Fitting a helical minibinder to a Salmonella protein

How does a small protein grip a surface where greasy side chains lie beside acidic ones? Covering hydrocarbon is favorable, but taking water away from a carboxylate has a price. Our target, a cytoplasmic protein from Salmonella enterica, poses just this problem.

Here is the target: MKIEYQEGGAESRLVITSGFLWWRKHIRLVDEILLRVPELRAVSEGFFIVTTTVSGFAADVLQAEMIVEGLGYKVMNAEMIHNSCMEADK

And here is the starting binder, 69 residues long: SPLQAVVNLWRNILRLLARRVRSKGLRAFRRQAAGMRDRFVRQYVAAGGSEAEANRVFSELVDEVAREQ

Predicted starting complex, target first:
Amino acid sequence: MKIEYQEGGAESRLVITSGFLWWRKHIRLVDEILLRVPELRAVSEGFFIVTTTVSGFAADVLQAEMIVEGLGYKVMNAEMIHNSCMEADK
Amino acid sequence: SPLQAVVNLWRNILRLLARRVRSKGLRAFRRQAAGMRDRFVRQYVAAGGSEAEANRVFSELVDEVAREQ
């Protein structure tokens, strides 16, 4: 399971990506977030690799990050992930 | 106390913000923290504090977290 924080203009995002074998754990994590921070929205996509984007006001998304870190998950910045794959730098 | 619980929650929120924008510098941190002030003020007042106190406390929290960086 990979969890990344993405800074946005009006909204921030917490992006959770899991392989098919971990989909139950993935769904439970997303449900826990939405239960504790009901202001957030979640959109899930994919079949073999499931990606859930949890979005909303930055303070609410940071609360969601605190929840997942409290459960023992590591959260990364999108910039750290992009740095390893950046090709069209301006 | 309810006021202290709000303050502790927001200190942690601001610390996490600082970690997430560390590469962009303190100006980015302060800009994004400023956008959160109204949400803090509403929560602080709902917990029994005054609006004037809430604004002062939030500014102090932002400065505290900025100094930790």

On the target, Phe57, Ala59, Leu62 and Met66 offer nonpolar surface, while Glu7, Asp60, Glu65 and Glu69 carry negative charge. All structures and binding effects here are model predictions, and experiments might show otherwise. Each round makes substitutions in the parent, the best binder so far. Substituted residues are always the binder's, and their contact partners are the target's.

Round one changes Leu16 to Tyr and Arg39 to Asn. Leu16, on the first helix, rests against Leu62 and Glu65; Arg39, on the second, touches Phe57 and forms a salt bridge with Asp60. The pair is predicted to be strongly deleterious. No reliable binding mode emerges, perhaps because a bulky ring arrives as a charge pair disappears.

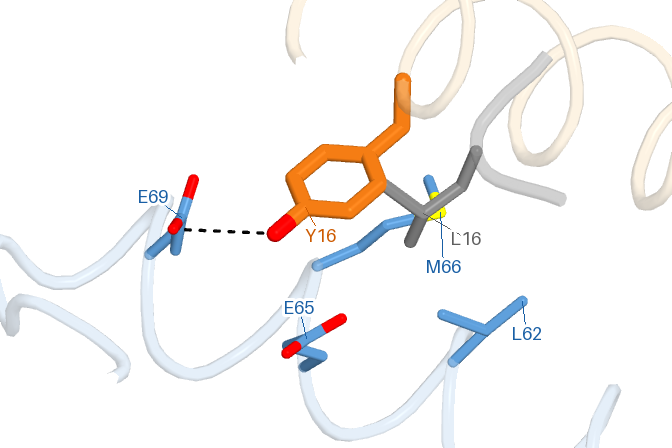
Leu16 to Tyr, with the old side chain gray, the new one orange, and target Leu62, Glu65, Met66 and Glu69 blue. In every panel, a dashed line is a polar contact in that particular model; a bond that most other predictions lack is treated as absent in the text.

Round two combines Leu16 to Tyr with Ile13 to Met and Gly35 to Met. Ile13 contacts Leu62 and Gln63, while Gly35 grazes Phe57. By the model, this variant is far less likely to bind. It cannot be placed with confidence, and the recurring tyrosine is one suspect.

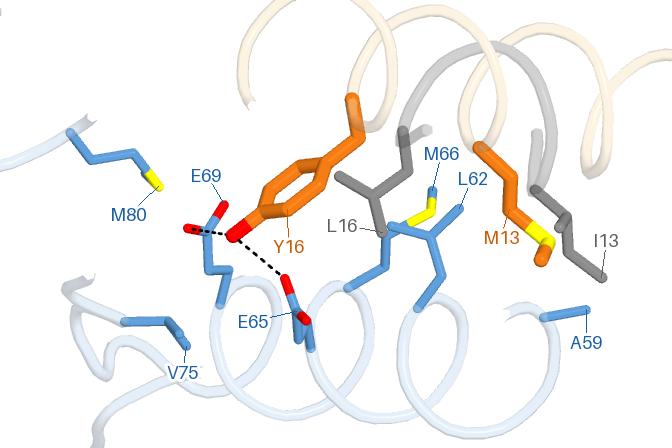
Leu16 to Tyr and Ile13 to Met, with target Leu62, Glu65 and Met66.

Round three takes Leu16 to Thr, Gly35 to Phe and Arg19 to His. Arg19 pairs with both Glu65 and Glu69. We expect a much weaker binder. Its placement is uncertain, though a mostly neutral histidine would plausibly replace those salt bridges poorly.

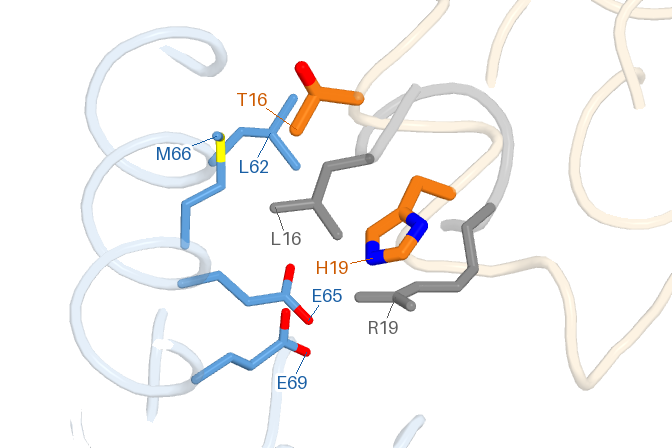
Leu16 to Thr and Arg19 to His, with target Leu62, Glu65 and Glu69.

Round four changes Leu16 to Lys, beside Leu62, and Arg39 to Gln, beside Asp60. The predicted effect is deleterious. Lys16 leaves Leu62 for Met66 and pairs with Glu65 and Glu69, but binder Arg19 loses both bridges. Gln39 offers Asp60 only a neutral hydrogen bond. The lysine seems merely to take over a neighbor's partners.

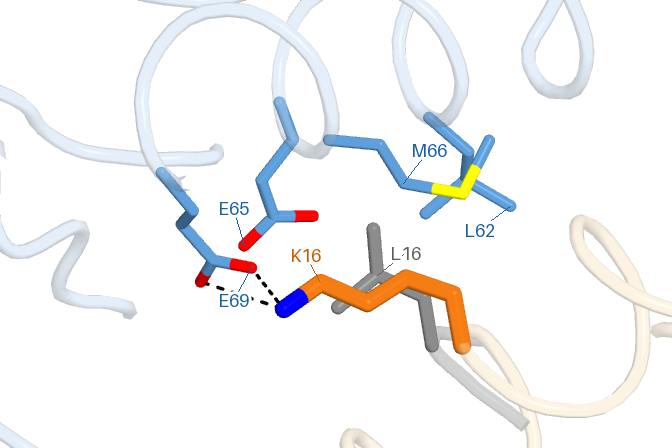
Leu16 to Lys, with target Leu62, Glu65, Met66 and Glu69.

Round five changes Leu9 to Tyr, Ile13 to Leu and Gln32 to Lys. Leu9 scarcely reaches Met66, Ile13 lies against Leu62 and Gln63, and Gln32 hydrogen-bonds to Glu7. The set is predicted to be strongly beneficial and becomes the parent. Tyr9 covers Gln63 and Met66, Leu13 meets Leu62 and Met66, and Lys32 pairs with Glu7 while hydrogen-bonding to the Gly8 backbone. Together these gains apparently outweigh two lost contacts, binder Trp10 with Ala59 and binder Arg19 with Glu65.

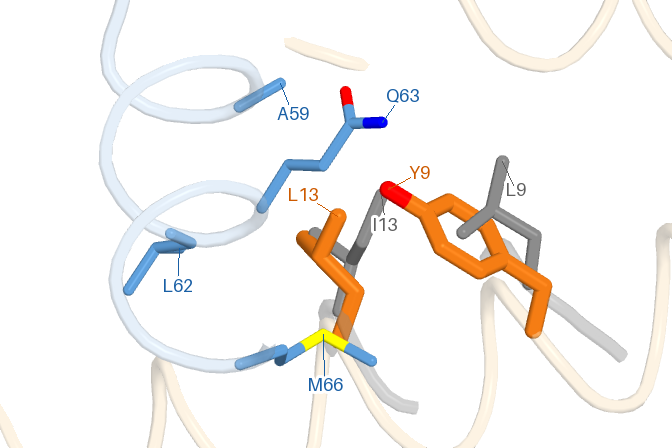
Ile13 to Leu and Leu9 to Tyr, with target Leu62, Gln63 and Met66.

Round six returns Leu13 to Ile and Lys32 to Gln, and adds Arg39 to Gln, altering partners of Met66, Glu7 and Asp60. Binding becomes far less likely, by the model. No dependable complex appears; removing two salt-bridging charges from the second helix may be why.

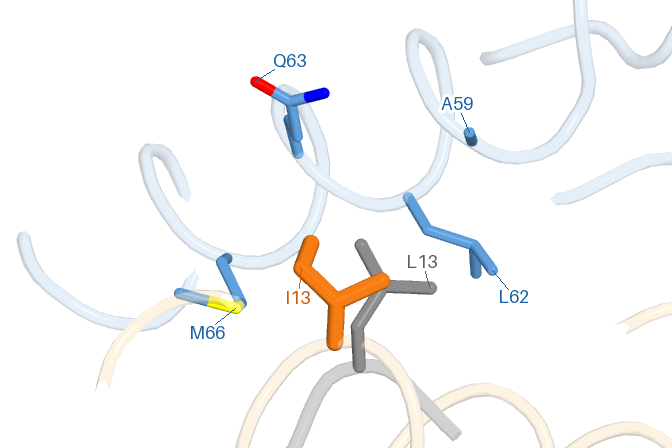
Leu13 to Ile, with target Ala59, Leu62, Gln63 and Met66.

Round seven takes Leu13 to Gln, Lys32 to Arg and Arg20 to Thr. Arg20 lies against Tyr5, bridges Glu65 and Glu69, and hydrogen-bonds to Asn77 and the Val75 backbone. The result is expected to be a far weaker binder. The geometry is unresolved, but threonine is probably too short for that network, and glutamine puts an amide on nonpolar surface.

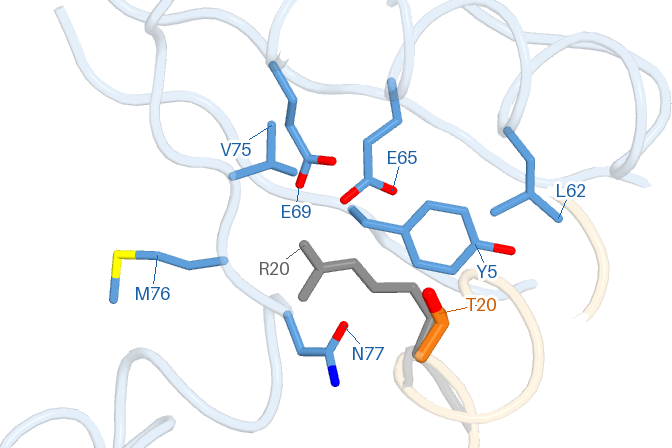
Arg20 to Thr, overlaid on the parent's pose, with target Tyr5, Glu65, Glu69, Val75 and Asn77.

Round eight changes Tyr9 to Leu, Arg19 to Gln and Lys32 to His, residues that meet Met66, Glu69 and Glu7 respectively. The prediction is strongly deleterious. Leu9 only skims Gln63 and Met66, Gln19 has no lasting partner, and His32 hydrogen-bonds to Glu7 without a salt bridge. Binder Leu13 gains Ala59, apparently too little compensation.

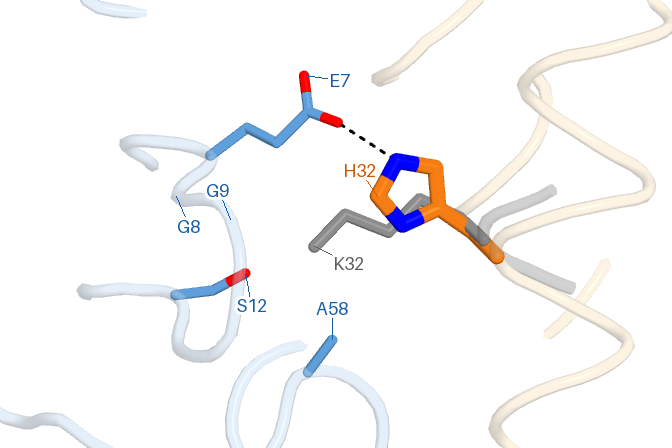
Lys32 to His, with target Glu7, Gly8 and Gly9.

Round nine brings Val21 to Leu, Lys32 to Glu and Arg39 to Lys. Val21 brushes Glu7, and the other two hold Glu7 and Asp60. The model makes this variant much less likely to bind. It finds no convincing arrangement, and repulsion between binder Glu32 and target Glu7 is a reasonable guess at the cause.

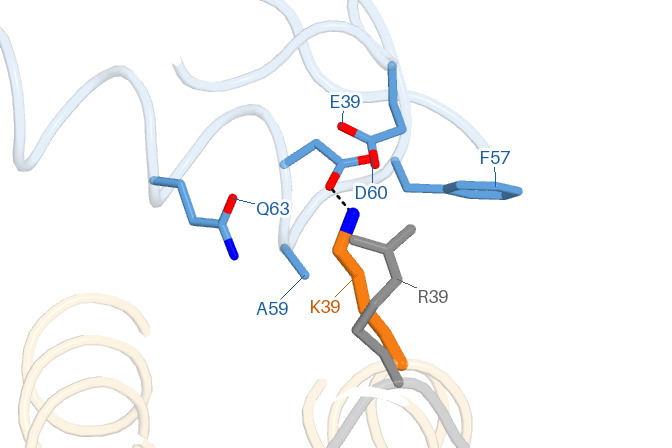
Arg39 to Lys, with target Phe57, Ala59 and Asp60.

Round ten changes Leu13 to Ile over Leu62, Gly35 to Asp near Phe57, and Arg39 to Glu opposite Asp60. A much weaker binder is expected. Ile13 adds Gln63 and Asp35 meets Phe57, among other gains, but Glu39 has no stable partner and binder Leu16 loses Leu62. Two new acids near target Asp60 are probably unwelcome.

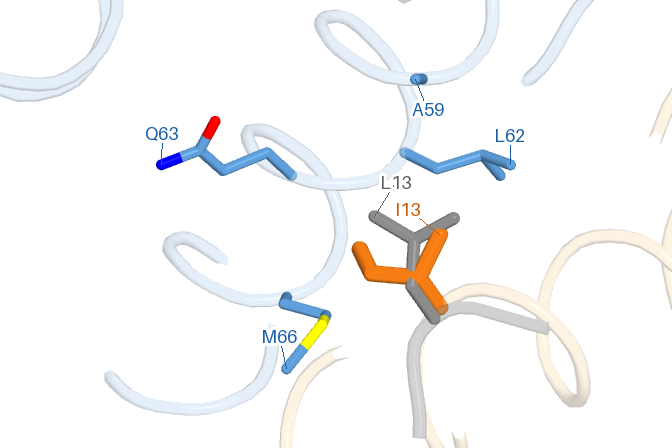
Leu13 to Ile, with target Leu62, Gln63 and Met66.

Round eleven takes Arg19 to His and Arg39 to Ser, replacing the residues paired with Glu69 and Asp60. This is predicted to be highly deleterious. The binder has no trustworthy placement, which suggests that at least one of these bridges helps anchor it.

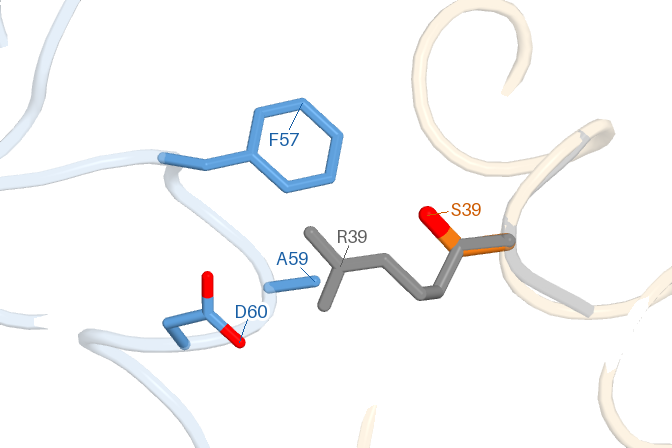
Arg39 to Ser, overlaid on the parent's pose, with target Phe57, Ala59 and Asp60.

Round twelve changes Arg20 to Lys, in the network around Glu65, and Arg39 to Gln, at Asp60. Modelled binding is far less likely. Lys20 keeps Tyr5, Glu65 and Asn77 but loses Glu69 and Val75, while Gln39 trades a salt bridge for a hydrogen bond. Lysine's single amine presumably cannot serve as many partners as arginine's broad guanidinium.

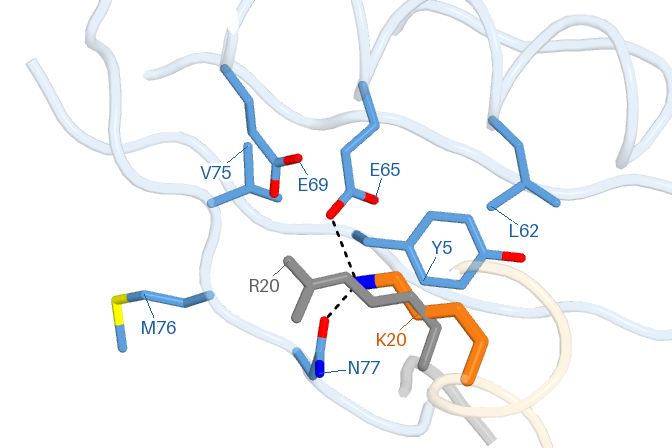
Arg20 to Lys, with target Tyr5, Glu65, Glu69, Val75 and Asn77.

Round thirteen tries Tyr9 to Phe, Asn12 to Ser and Ser23 to Arg. Tyr9 covers Gln63 and Met66; the others graze Met66 and Glu79 respectively. The set is predicted to be neutral, and the parent stays. Contacts are essentially unchanged, suggesting that the ring at position 9 matters more than its hydroxyl.

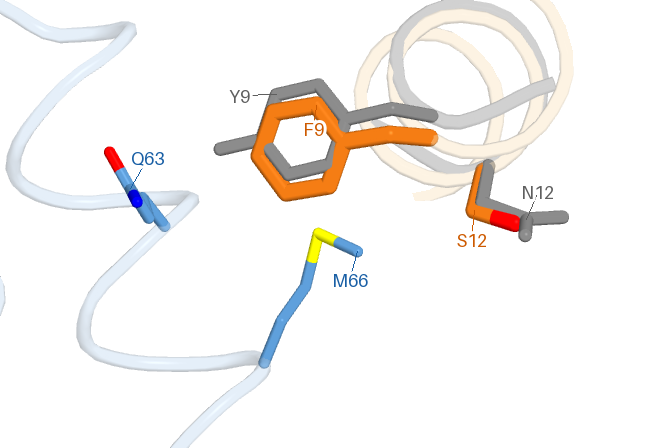
Tyr9 to Phe and Asn12 to Ser, with target Gln63 and Met66.

Round fourteen changes Ala5 to Pro, which replaces a residue with no regular partner, and Leu13 to Ile, against Leu62 and Met66. We expect a weaker binder. Ile13 keeps both partners and adds Gln63, while binder Arg20 no longer nestles against Val75. These contacts explain little; proline and the beta-branched isoleucine may each suit the helix less well.

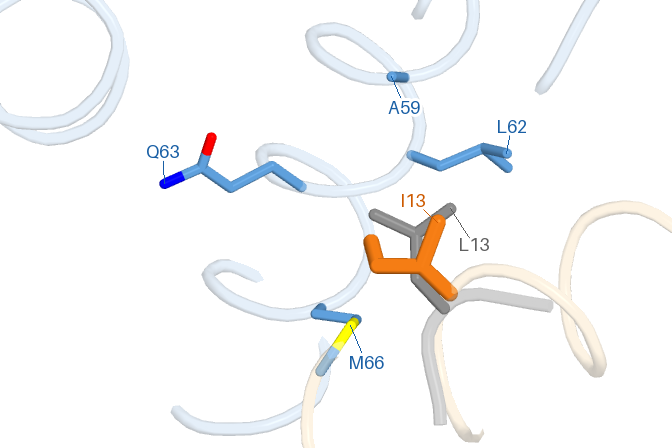
Leu13 to Ile, with target Ala59, Leu62, Gln63 and Met66.

Round fifteen takes Val21 to Ile, at the fringe of Glu7, and Arg39 to Lys, at the Asp60 bridge. The pair is predicted to be beneficial and is carried forward. Ile21 now rests against Glu7, and Lys39 preserves the bridge. The added packing may help, though neither substitution is tested alone. Lys39 now looks an unlikely culprit in round nine.

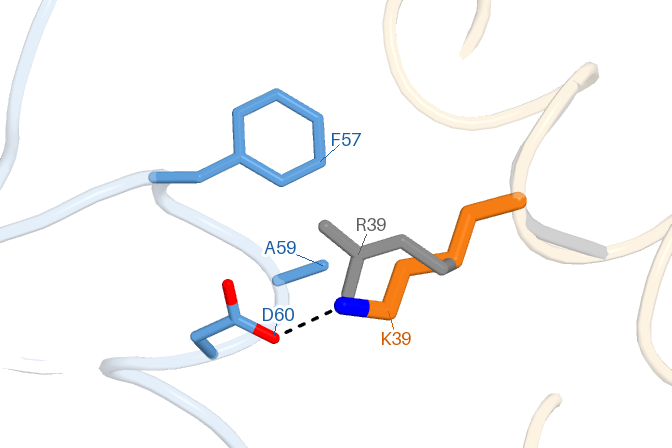
Arg39 to Lys, with the old binder overlaid on the new pose beside target Phe57, Ala59 and Asp60.

Round sixteen changes Asn12 to Ile and Met36 to Leu. Asn12 hardly reaches Met66, whereas Met36 stretches across Phe57, Ala58 and Ala59. By the model, the variant is much less likely to bind than the new parent. Ile12 settles against Met66, but Leu36 loses Ala58, perhaps because a branched chain follows this surface less well.

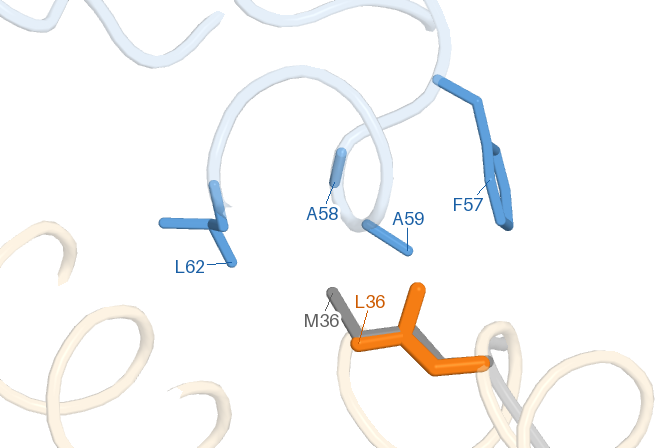
Met36 to Leu, with target Phe57, Ala58 and Ala59.

Round seventeen brings Leu17 to Trp and Arg27 to Lys. Leu17 touches Leu62, and Arg27 has no consistent partner. The predicted effect is strongly deleterious. Trp17 keeps Leu62 and hydrogen-bonds to Glu7, but the binder shifts and its Arg19 loses Glu69. The indole is probably too large for the space.

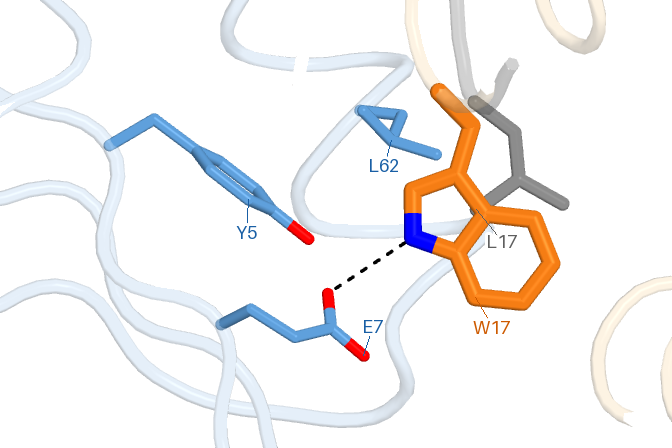
Leu17 to Trp, with target Tyr5, Glu7 and Leu62.

Round eighteen changes Leu16 to Arg beside Leu62, Met36 to Phe beside Phe57, and Val57 to Leu on the third helix, where there is no lasting target contact. This is expected to be a far weaker binder. Arg16 leaves Leu62 and bridges Glu65 and Glu69, while binder Arg19 loses its bridge, suggesting the same competition as in round four. Phe36 also exchanges Phe57 for Leu62, so the blame may be shared.

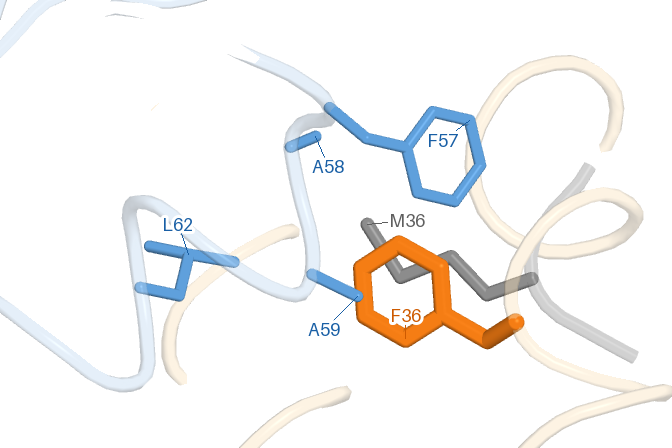
Met36 to Phe, with target Phe57, Ala58, Ala59 and Leu62.

The best design overall comes from round fifteen. It carries Tyr9, Leu13, Ile21, Lys32 and Lys39, has a confidently modelled interface, and is expected to be a far stronger binder than the start.

Its sequence is: SPLQAVVNYWRNLLRLLARRIRSKGLRAFRRKAAGMRDKFVRQYVAAGGSEAEANRVFSELVDEVAREQ

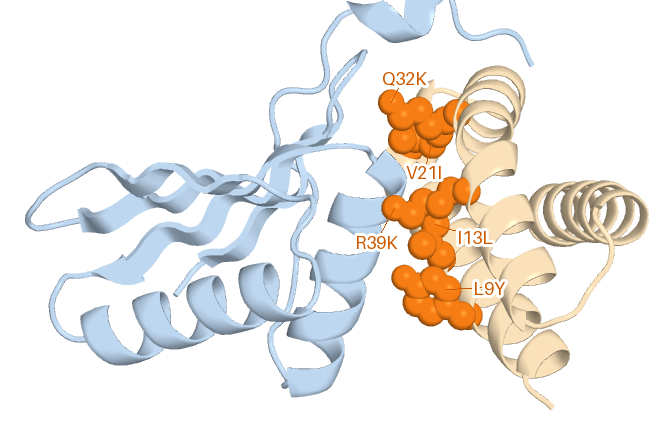
The final complex, with the target pale blue, the binder pale orange, and side chains that differ from the start as orange spheres.

So what does this target want? The predictions favor a nonpolar core on the binder: leucines at 13, 16 and 17 around target Leu62, an aromatic ring at 9 over target Gln63 and Met66, and a flexible methionine at 36 across target Phe57 to Ala59. Around that core they favor positive charges matched to the target's acids, with binder Arg19 at Glu69, Arg20 at Glu65 and Glu69, Lys32 at Glu7 with Ile21 alongside, and lysine or arginine at 39 facing Asp60.

They argue against acids at 32, 35 or 39, neutral replacements for the salt-bridging residues, a bulky ring at 16 or 17, and a positive charge at 16 that competes for acids already paired. Because every round changes several residues together, each of these preferences remains an inference.